Mutating an antibody Fv against ribosomal protein bS20

The target is small ribosomal subunit protein bS20 from unclassified Bdellovibrionales: MARHKSSVKRAKQTLVKTERNKVKKSLTRNIVKKVRAEISAGSIDKAKELLPMAQSLLAKAAKSSAISKVTASRIVSRLAKHLAK

The starting Fv, numbered sequentially along each chain: VH: QVQLVQSGAEVKKPGASVKVSCRASGYTSDGDETSWVRQAPGQGLEWMGWIIQFFELEDYSQKLQGRVTMTTDTSTNTVYMELRTLQSDDTAVYYCAREVPVNRSSPPGDYEYVWGQGTTVTVSS VL: DVVMTQSPLSLPVTLGQPASISCRSSQSLLDSDGDNYLNWFQQGPGQSPRRLIYKASNRASGVPDRFSGSGSGTDFTLKISRVEAEDVGVYYCMQDLRSTITFGGGTKVEIK

Predicted structure:
Amino acid sequence: MARHKSSVKRAKQTLVKTERNKVKKSLTRNIVKKVRAEISAGSIDKAKELLPMAQSLLAKAAKSSAISKVTASRIVSRLAKHLAK
Amino acid sequence: QVQLVQSGAEVKKPGASVKVSCRASGYTSDGDETSWVRQAPGQGLEWMGWIIQFFELEDYSQKLQGRVTMTTDTSTNTVYMELRTLQSDDTAVYYCAREVPVNRSSPPGDYEYVWGQGTTVTVSS
Amino acid sequence: DVVMTQSPLSLPVTLGQPASISCRSSQSLLDSDGDNYLNWFQQGPGQSPRRLIYKASNRASGVPDRFSGSGSGTDFTLKISRVEAEDVGVYYCMQDLRSTITFGGGTKVEIK
């Protein structure tokens, strides 16, 4: 008898993990957009207030490999560079 | 598995612009970081900048700031690098490089650093 | 920008002997996460570069175990335990800490 039920369970688990990673990645995009929007609007204090949240979400996404750790570090550094000026 | 294929060699005159393309085959992600690196004849590697389409973020080397622009086309999985106001010392081989997942699963396991074949740009009068 | 200084500039070696390449950065590459953002690349004659080492000491996939990286902070070393003919080429260190990337000037490894 084929082990198709074991294969179906693993396929479902993979789909759930894939969807969670997409959500994590989407959350990082949204917070990065917010920080960039506040910078563009000249609202530097609001952007600085959001940066820790962006850093936290990017770190979580990198820990789960939804994005690379190097990419996460680079994004935070780029945003911080803008806010220091 | 992932290959970066660049556009062909170009010959330009001083003052012109060049736009080099870099297409990723076999894998599509707008979250991958693409860097451009150039190498003048007999010289070392010089980083030019990076771009990540997913985050709409880029940064350029201070030396090239103002002369270089990087753009992307998600529909063709292609990144472009445009260098303006060319001078003879811009003669180089131009490489794209991308940090990509080792496999296509989500989350990806490890990342690797893949290079294109290079594009020779010659700037001469 | 972080200045990356390699030595030696040229390294003639005999097949089967060890080789050692040094890289120094003008700023620490050790981040608060405990990782050193230092990479080693090899570029064979007429070829595109390829990554050998990332985060100072981790071998990239498919890289032989005769290659090893070490160091932390500002001083880093690439070692080849026994040089083979395919190891000829130019070796570059590269930092990718934060927003910018810089390369060392390169070390040419050639067989005597």

All structures and rankings here are computed predictions, untested at the bench.

1. The first mutant is heavy-chain E33->R + P107->I. E33 forms a salt bridge with target R74, and P107 rests on target S65. It ranks far worse than the start, which remains the incumbent. No reliable pose emerges, so repulsion between the two arginines is only a guess.

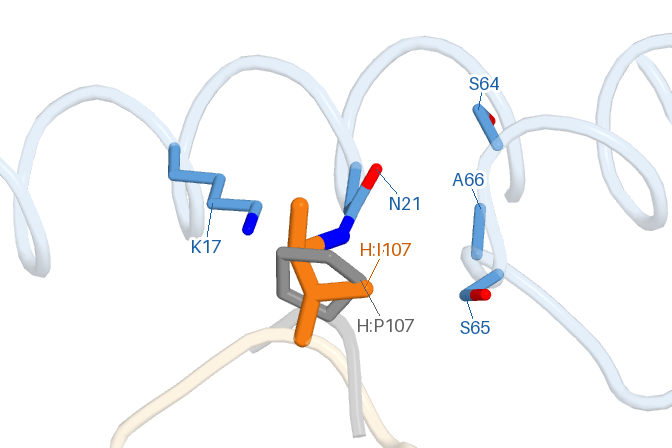
Heavy-chain P107->I, with the old side chain gray, the new one orange, and target K17, N21, S64, S65 and A66 blue. Only one of the repeated predictions is pictured each time, with dashes for its possible hydrogen bonds; the discussion ignores those that don't recur across predictions.

2. In heavy-chain W50->S + light-chain D96->F, the tryptophan lies against target R74 and R78, while the aspartate grazes target V70 and R74. The pair ranks far worse. F96 makes a backbone hydrogen bond to R74, but S50 hardly reaches either arginine, and heavy-chain E58 and D59 lose their bonds to R78. The arginines probably miss their aromatic platform.

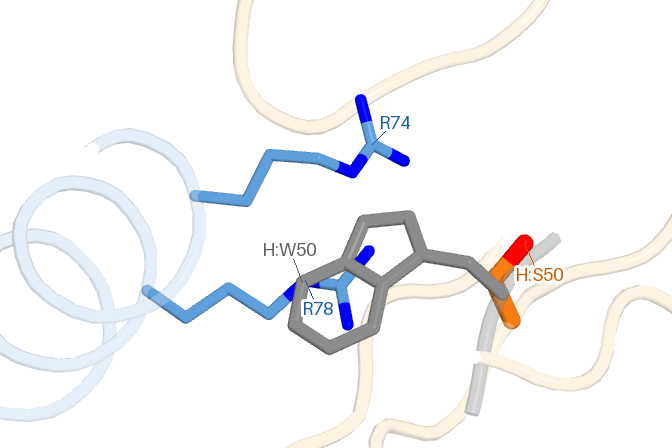
Heavy-chain W50->S beside target R74 and R78.

3. Heavy-chain G109->K + light-chain S99->T replaces a glycine with no lasting contact and a serine that touches target S77 and shares a backbone hydrogen bond with it. This ranks far worse. Without a dependable pose, there are no contacts to explain why.

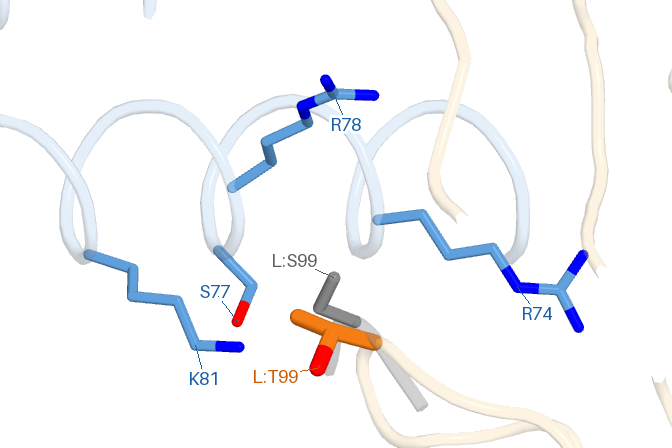
Light-chain S99->T with target R74, S77, R78 and K81.

4. Next is heavy-chain E33->Q + light-chain R98->H. Both old residues engage target R74, E33 by salt bridge and R98 by backbone hydrogen bond. The ranking is about level, and the incumbent stays. Q33 hydrogen-bonds to target T71 and R74, while H98 only brushes R74. Neutral hydrogen bonds may be able to replace this salt bridge.

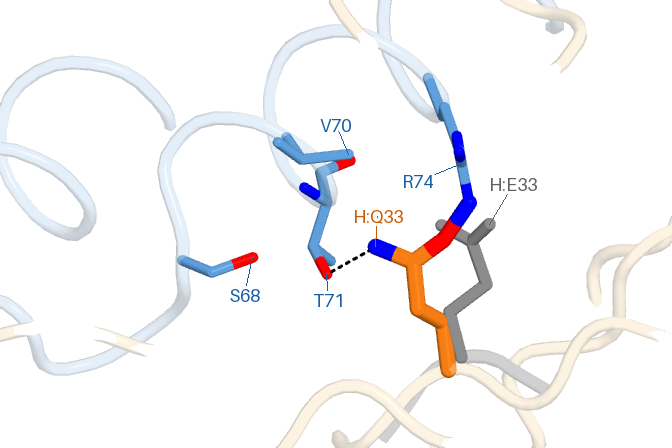
Heavy-chain E33->Q among target S68, V70, T71 and R74.

5. Heavy-chain P107->Q + light-chain S99->Y alters the residues resting on target S65 and S77, respectively. The mutant ranks far worse. Q107 scarcely meets S65, and Y99 leaves S77 for target K81. Tyrosine may be too bulky for the serine's spot, though losing the rigid proline could also matter.

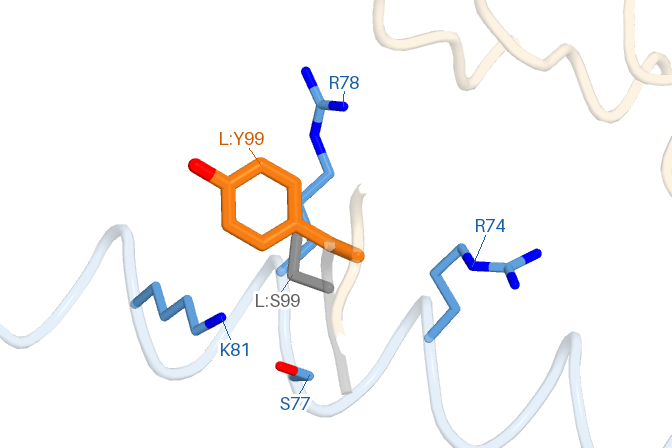
Light-chain S99->Y near target R74, S77, R78 and K81.

6. Heavy-chain F55->T changes a CDR-H2 ring nestled among target T28, R29, V32, L58 and I75. It ranks far worse. Of those partners, T55 keeps only I75, and the Fv adopts a different pose. The ring likely anchors the complex in a largely nonpolar patch that threonine is too small to fill.

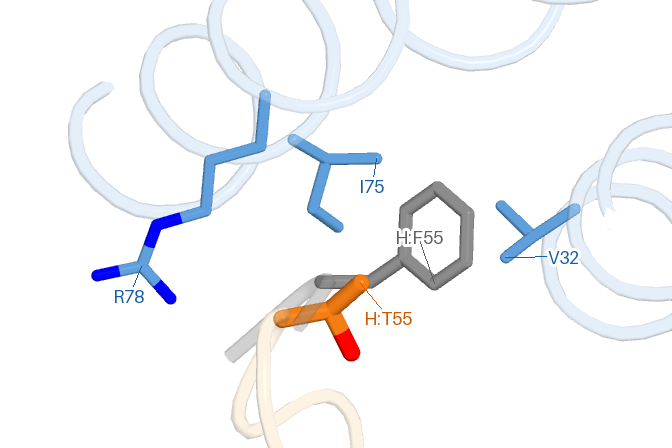
Heavy-chain F55->T with target V32, I75 and R78, the old binder overlaid on the new pose.

7. In light-chain D33->G + S99->A, the aspartate pairs with target K69 and the serine sits on target S77. The result ranks worse. G33 makes no stable contact, and A99 still touches S77 but without the backbone hydrogen bond. Either lost polar interaction could be responsible.

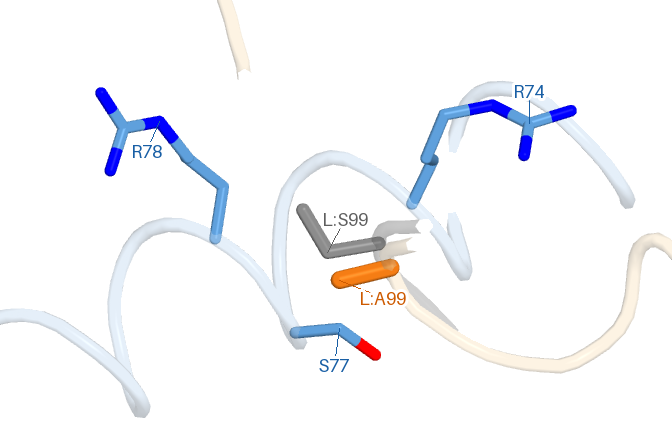
Light-chain S99->A beside target R74, S77 and R78.

8. Light-chain T100->W enlarges a CDR-L3 residue that only skims target R74. This one ranks far worse. W100 finds no consistent partner on the target, so the contacts do not explain the drop; the large ring might disturb the loop itself.

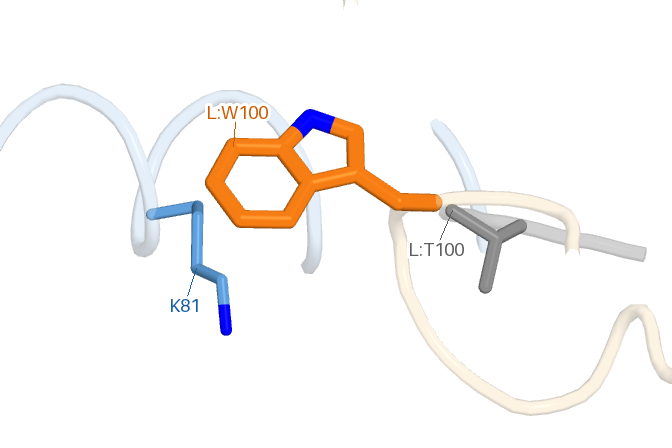
Light-chain T100->W with target K81.

9. Heavy-chain G31->S + P101->K changes a glycine that grazes target K25 and T71 and a proline with no regular contact. It ranks better and becomes the incumbent. S31 hydrogen-bonds to K25, and K101 to the backbone of target S65. Both positions gain a polar partner, so either or both may contribute.

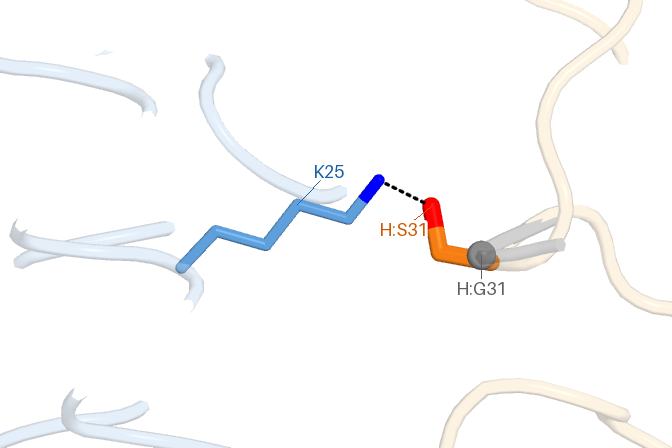
Heavy-chain G31->S beside target K25.

10. Heavy-chain S31->K replaces the serine now hydrogen-bonded to target K25. The mutant ranks worse, so serine stays. K31 lies against target K25 and I67, putting two positive charges close together, and heavy-chain S29 and D30 lose their hydrogen bond and salt bridge to K25. Repulsion probably breaks up this small network.

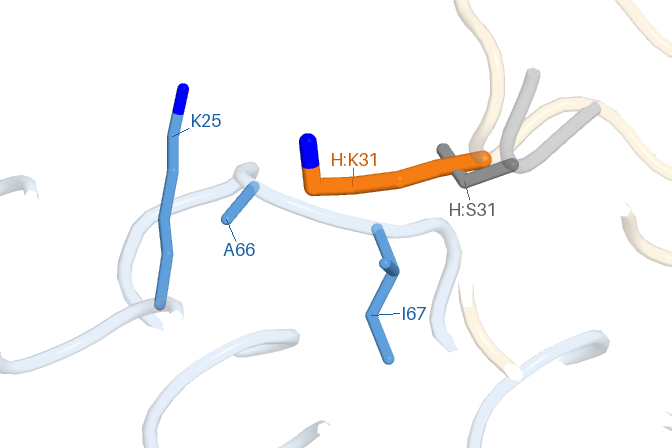
Heavy-chain S31->K with target K25, A66 and I67.

11. Light-chain R98->G removes the side chain of a residue that has a backbone hydrogen bond with target R74. Ranking better, it takes over as incumbent. G98 makes backbone hydrogen bonds with target S73 and R74, and heavy-chain W50, F55 and L57 gain packing on target I75, T71 and L79, respectively. Shedding both bulk and positive charge may let the Fv settle against this basic helix.

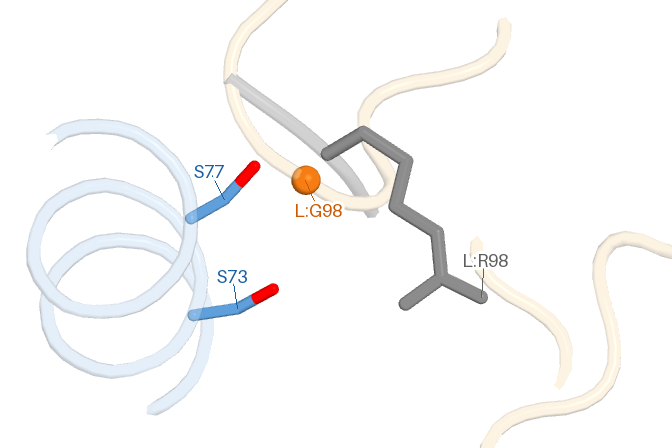
Light-chain R98->G near target S73 and S77.

12. Heavy-chain E58->T changes a residue whose contact is a backbone hydrogen bond with target R78. It ranks worse and is dropped. That bond survives, but the packing just gained by heavy-chain W50, F55 and L57 disappears. The effect looks indirect, perhaps through loop shape or the lost negative charge.

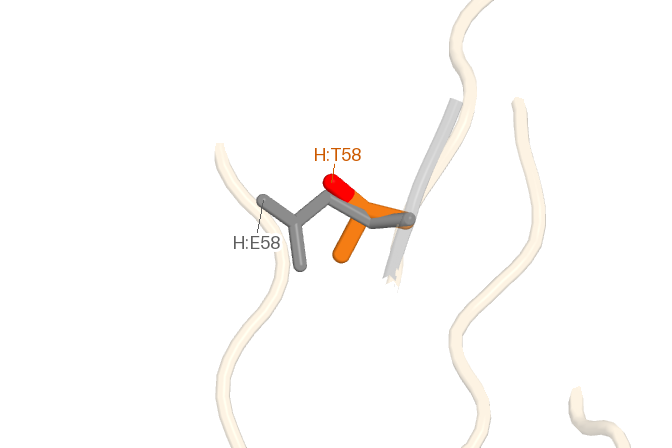
Heavy-chain E58->T, with no target residue near enough to draw.

13. In heavy-chain L57->T + light-chain D35->N, the leucine contacts target R36, I75 and L79, and the aspartate pairs with target K69. Together they rank worse. T57 touches target I75 and R78, N35 hardly reaches K69, and heavy-chain E56 loses its salt bridge to R36. Shorter hydrophobic reach and lost charge pairs are both plausible causes.

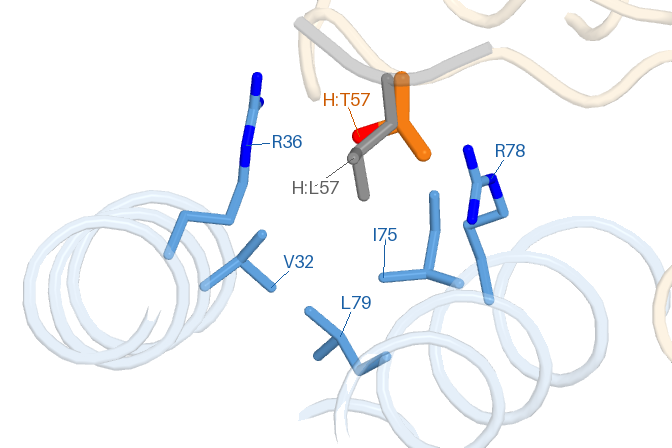
Heavy-chain L57->T among target V32, R36, I75, R78 and L79.

14. Heavy-chain F55->Y + light-chain Y37->M alters the ring in the patch around target T28, V32 and I75, plus a tyrosine resting on target V70. This mutant ranks better and is the new incumbent. Y55 keeps the ring's packing and adds a hydrogen bond to T28 and a backbone one to target R36. M37 only grazes V70, which heavy-chain E99 now contacts. The added hydroxyl is an attractive explanation, but neither mutation is tested alone.

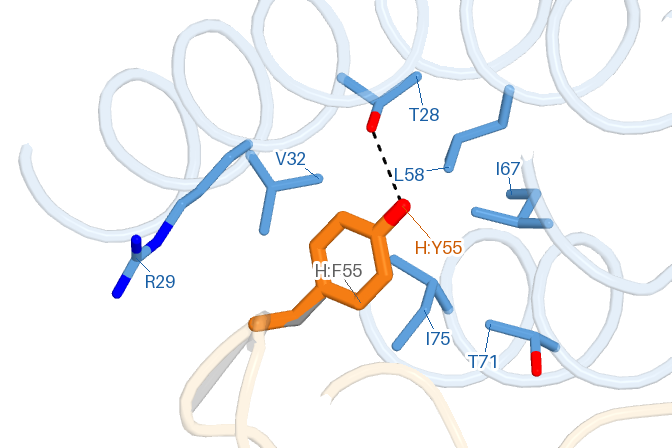
Heavy-chain F55->Y with target T28, R29, V32, L58, I67, T71 and I75.

15. Heavy-chain Y55->W + D59->H replaces that tyrosine and an aspartate salt-bridged to target R78 and K81. It ranks far worse. W55 still hydrogen-bonds to target T28 and reaches target I67, but loses target R29 and L58. H59 touches R78 with neither salt bridge. The larger ring may fit less well, the missing acid may be costly, or both.

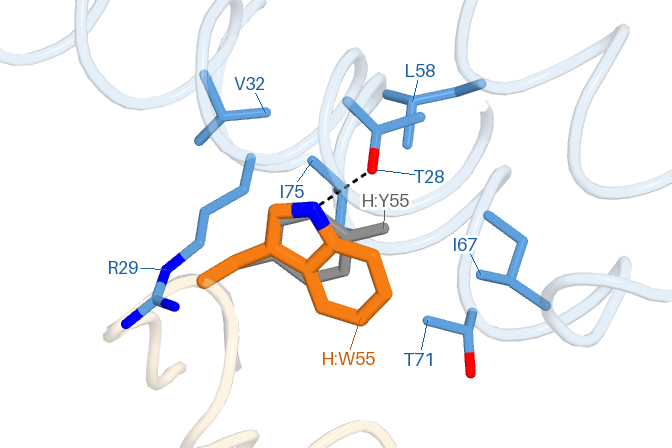
Heavy-chain Y55->W among target T28, R29, V32, L58, I67, T71 and I75.

16. Heavy-chain W50->K swaps out the indole lying against target R74, I75 and R78. The lysine version ranks far worse. Its charge lands near R78, the pose shifts, and heavy-chain S29 and S31 lose hydrogen bonds to the target. As with serine here, loss of the broad ring is the likely problem, now compounded by repulsion.

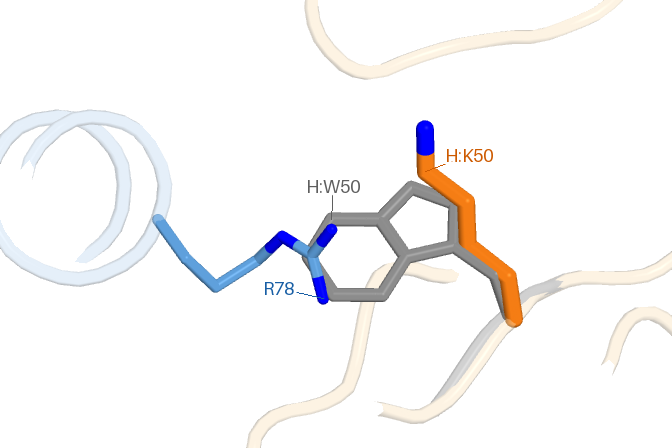
Heavy-chain W50->K beside target R78, the old binder overlaid on the new pose.

17. In heavy-chain E33->S + P108->S, the glutamate pairs with target R74 and the proline leans on target S65. The ranking is essentially unchanged, and the incumbent is kept. S33 hydrogen-bonds to R74, S108 makes only glancing contacts, and heavy-chain P107 and Y111 pick up hydrogen bonds. As with glutamine, a neutral polar residue at heavy-chain 33 seems tolerable.

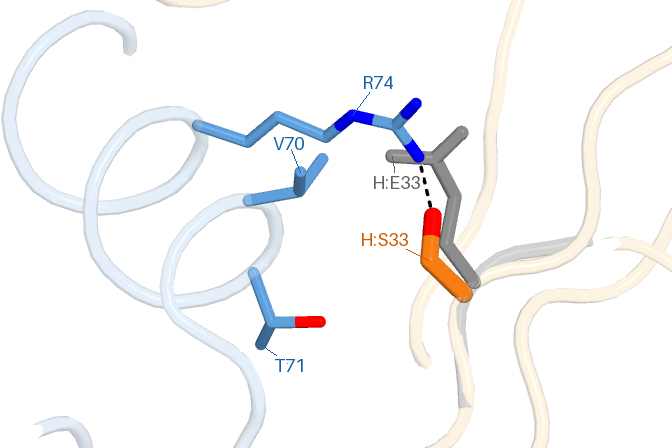
Heavy-chain E33->S near target V70, T71 and R74.

18. Heavy-chain S31->T + light-chain D96->E changes residues that have backbone hydrogen bonds with target T71 and R74, respectively. It ranks about the same and is not carried forward. Both bonds persist, T31 nestles against target K25 and I67, and E96 adds a salt bridge to R74. Hydrogen bonds lost by heavy-chain S29 and light-chain S99 may offset these gains.

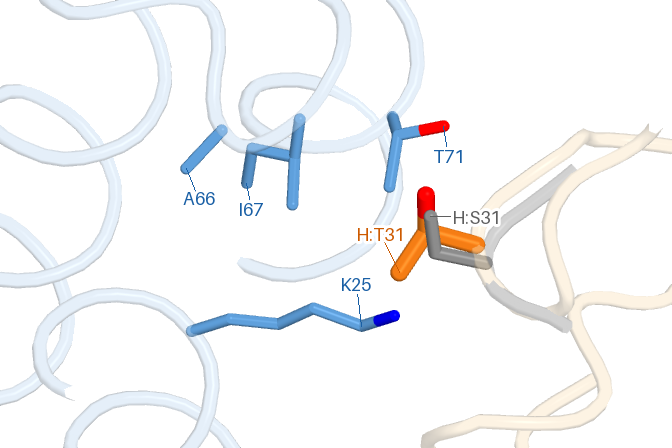
Heavy-chain S31->T with target K25, A66, I67 and T71.

The best design is mutant 14, carrying heavy-chain G31->S + F55->Y + P101->K and light-chain Y37->M + R98->G. It ranks far better than the start, with a confidently predicted interface: VH: QVQLVQSGAEVKKPGASVKVSCRASGYTSDSDETSWVRQAPGQGLEWMGWIIQFYELEDYSQKLQGRVTMTTDTSTNTVYMELRTLQSDDTAVYYCAREVKVNRSSPPGDYEYVWGQGTTVTVSS VL: DVVMTQSPLSLPVTLGQPASISCRSSQSLLDSDGDNMLNWFQQGPGQSPRRLIYKASNRASGVPDRFSGSGSGTDFTLKISRVEAEDVGVYYCMQDLGSTITFGGGTKVEIK

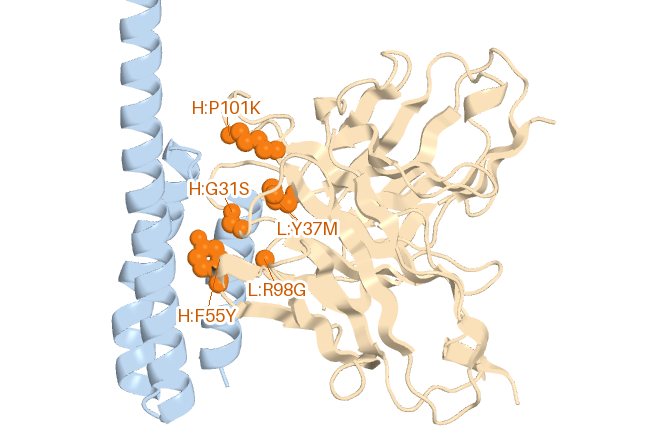
The final complex, with the target pale blue, the binder pale orange, and side chains that differ from the start as orange spheres.

Against this target, the predictions favor an aromatic core in heavy-chain CDR-H2. W50 supports target R74, I75 and R78, while phenylalanine or tyrosine at heavy-chain 55 fills the patch around target T28, V32, L58 and I75. Heavy-chain L57 extends the nonpolar contact to target L79.

Around that core, they favor acids facing the target's basic residues: heavy-chain D30 for target K25, heavy-chain E56 for target R29 and R36, heavy-chain D59 for target R78 and K81, and light-chain D31, D33 and D35 for target K69. Heavy-chain 33 appears to accept an acid or a neutral hydrogen-bonding side chain, and heavy-chain 58 prefers glutamate to threonine. Small residues suit heavy-chain 31 (serine or threonine) and light-chain 98 (glycine), and no mutant replacing light-chain S99 keeps pace, although each carries a second mutation.

The predictions argue against shrinking the aromatics at heavy-chain 50 and 55, putting tryptophan at light-chain 100, or placing positive charge right beside target K25, R78 and probably R74. Lysine at heavy-chain 101 is tolerated, so where a charge sits seems to matter.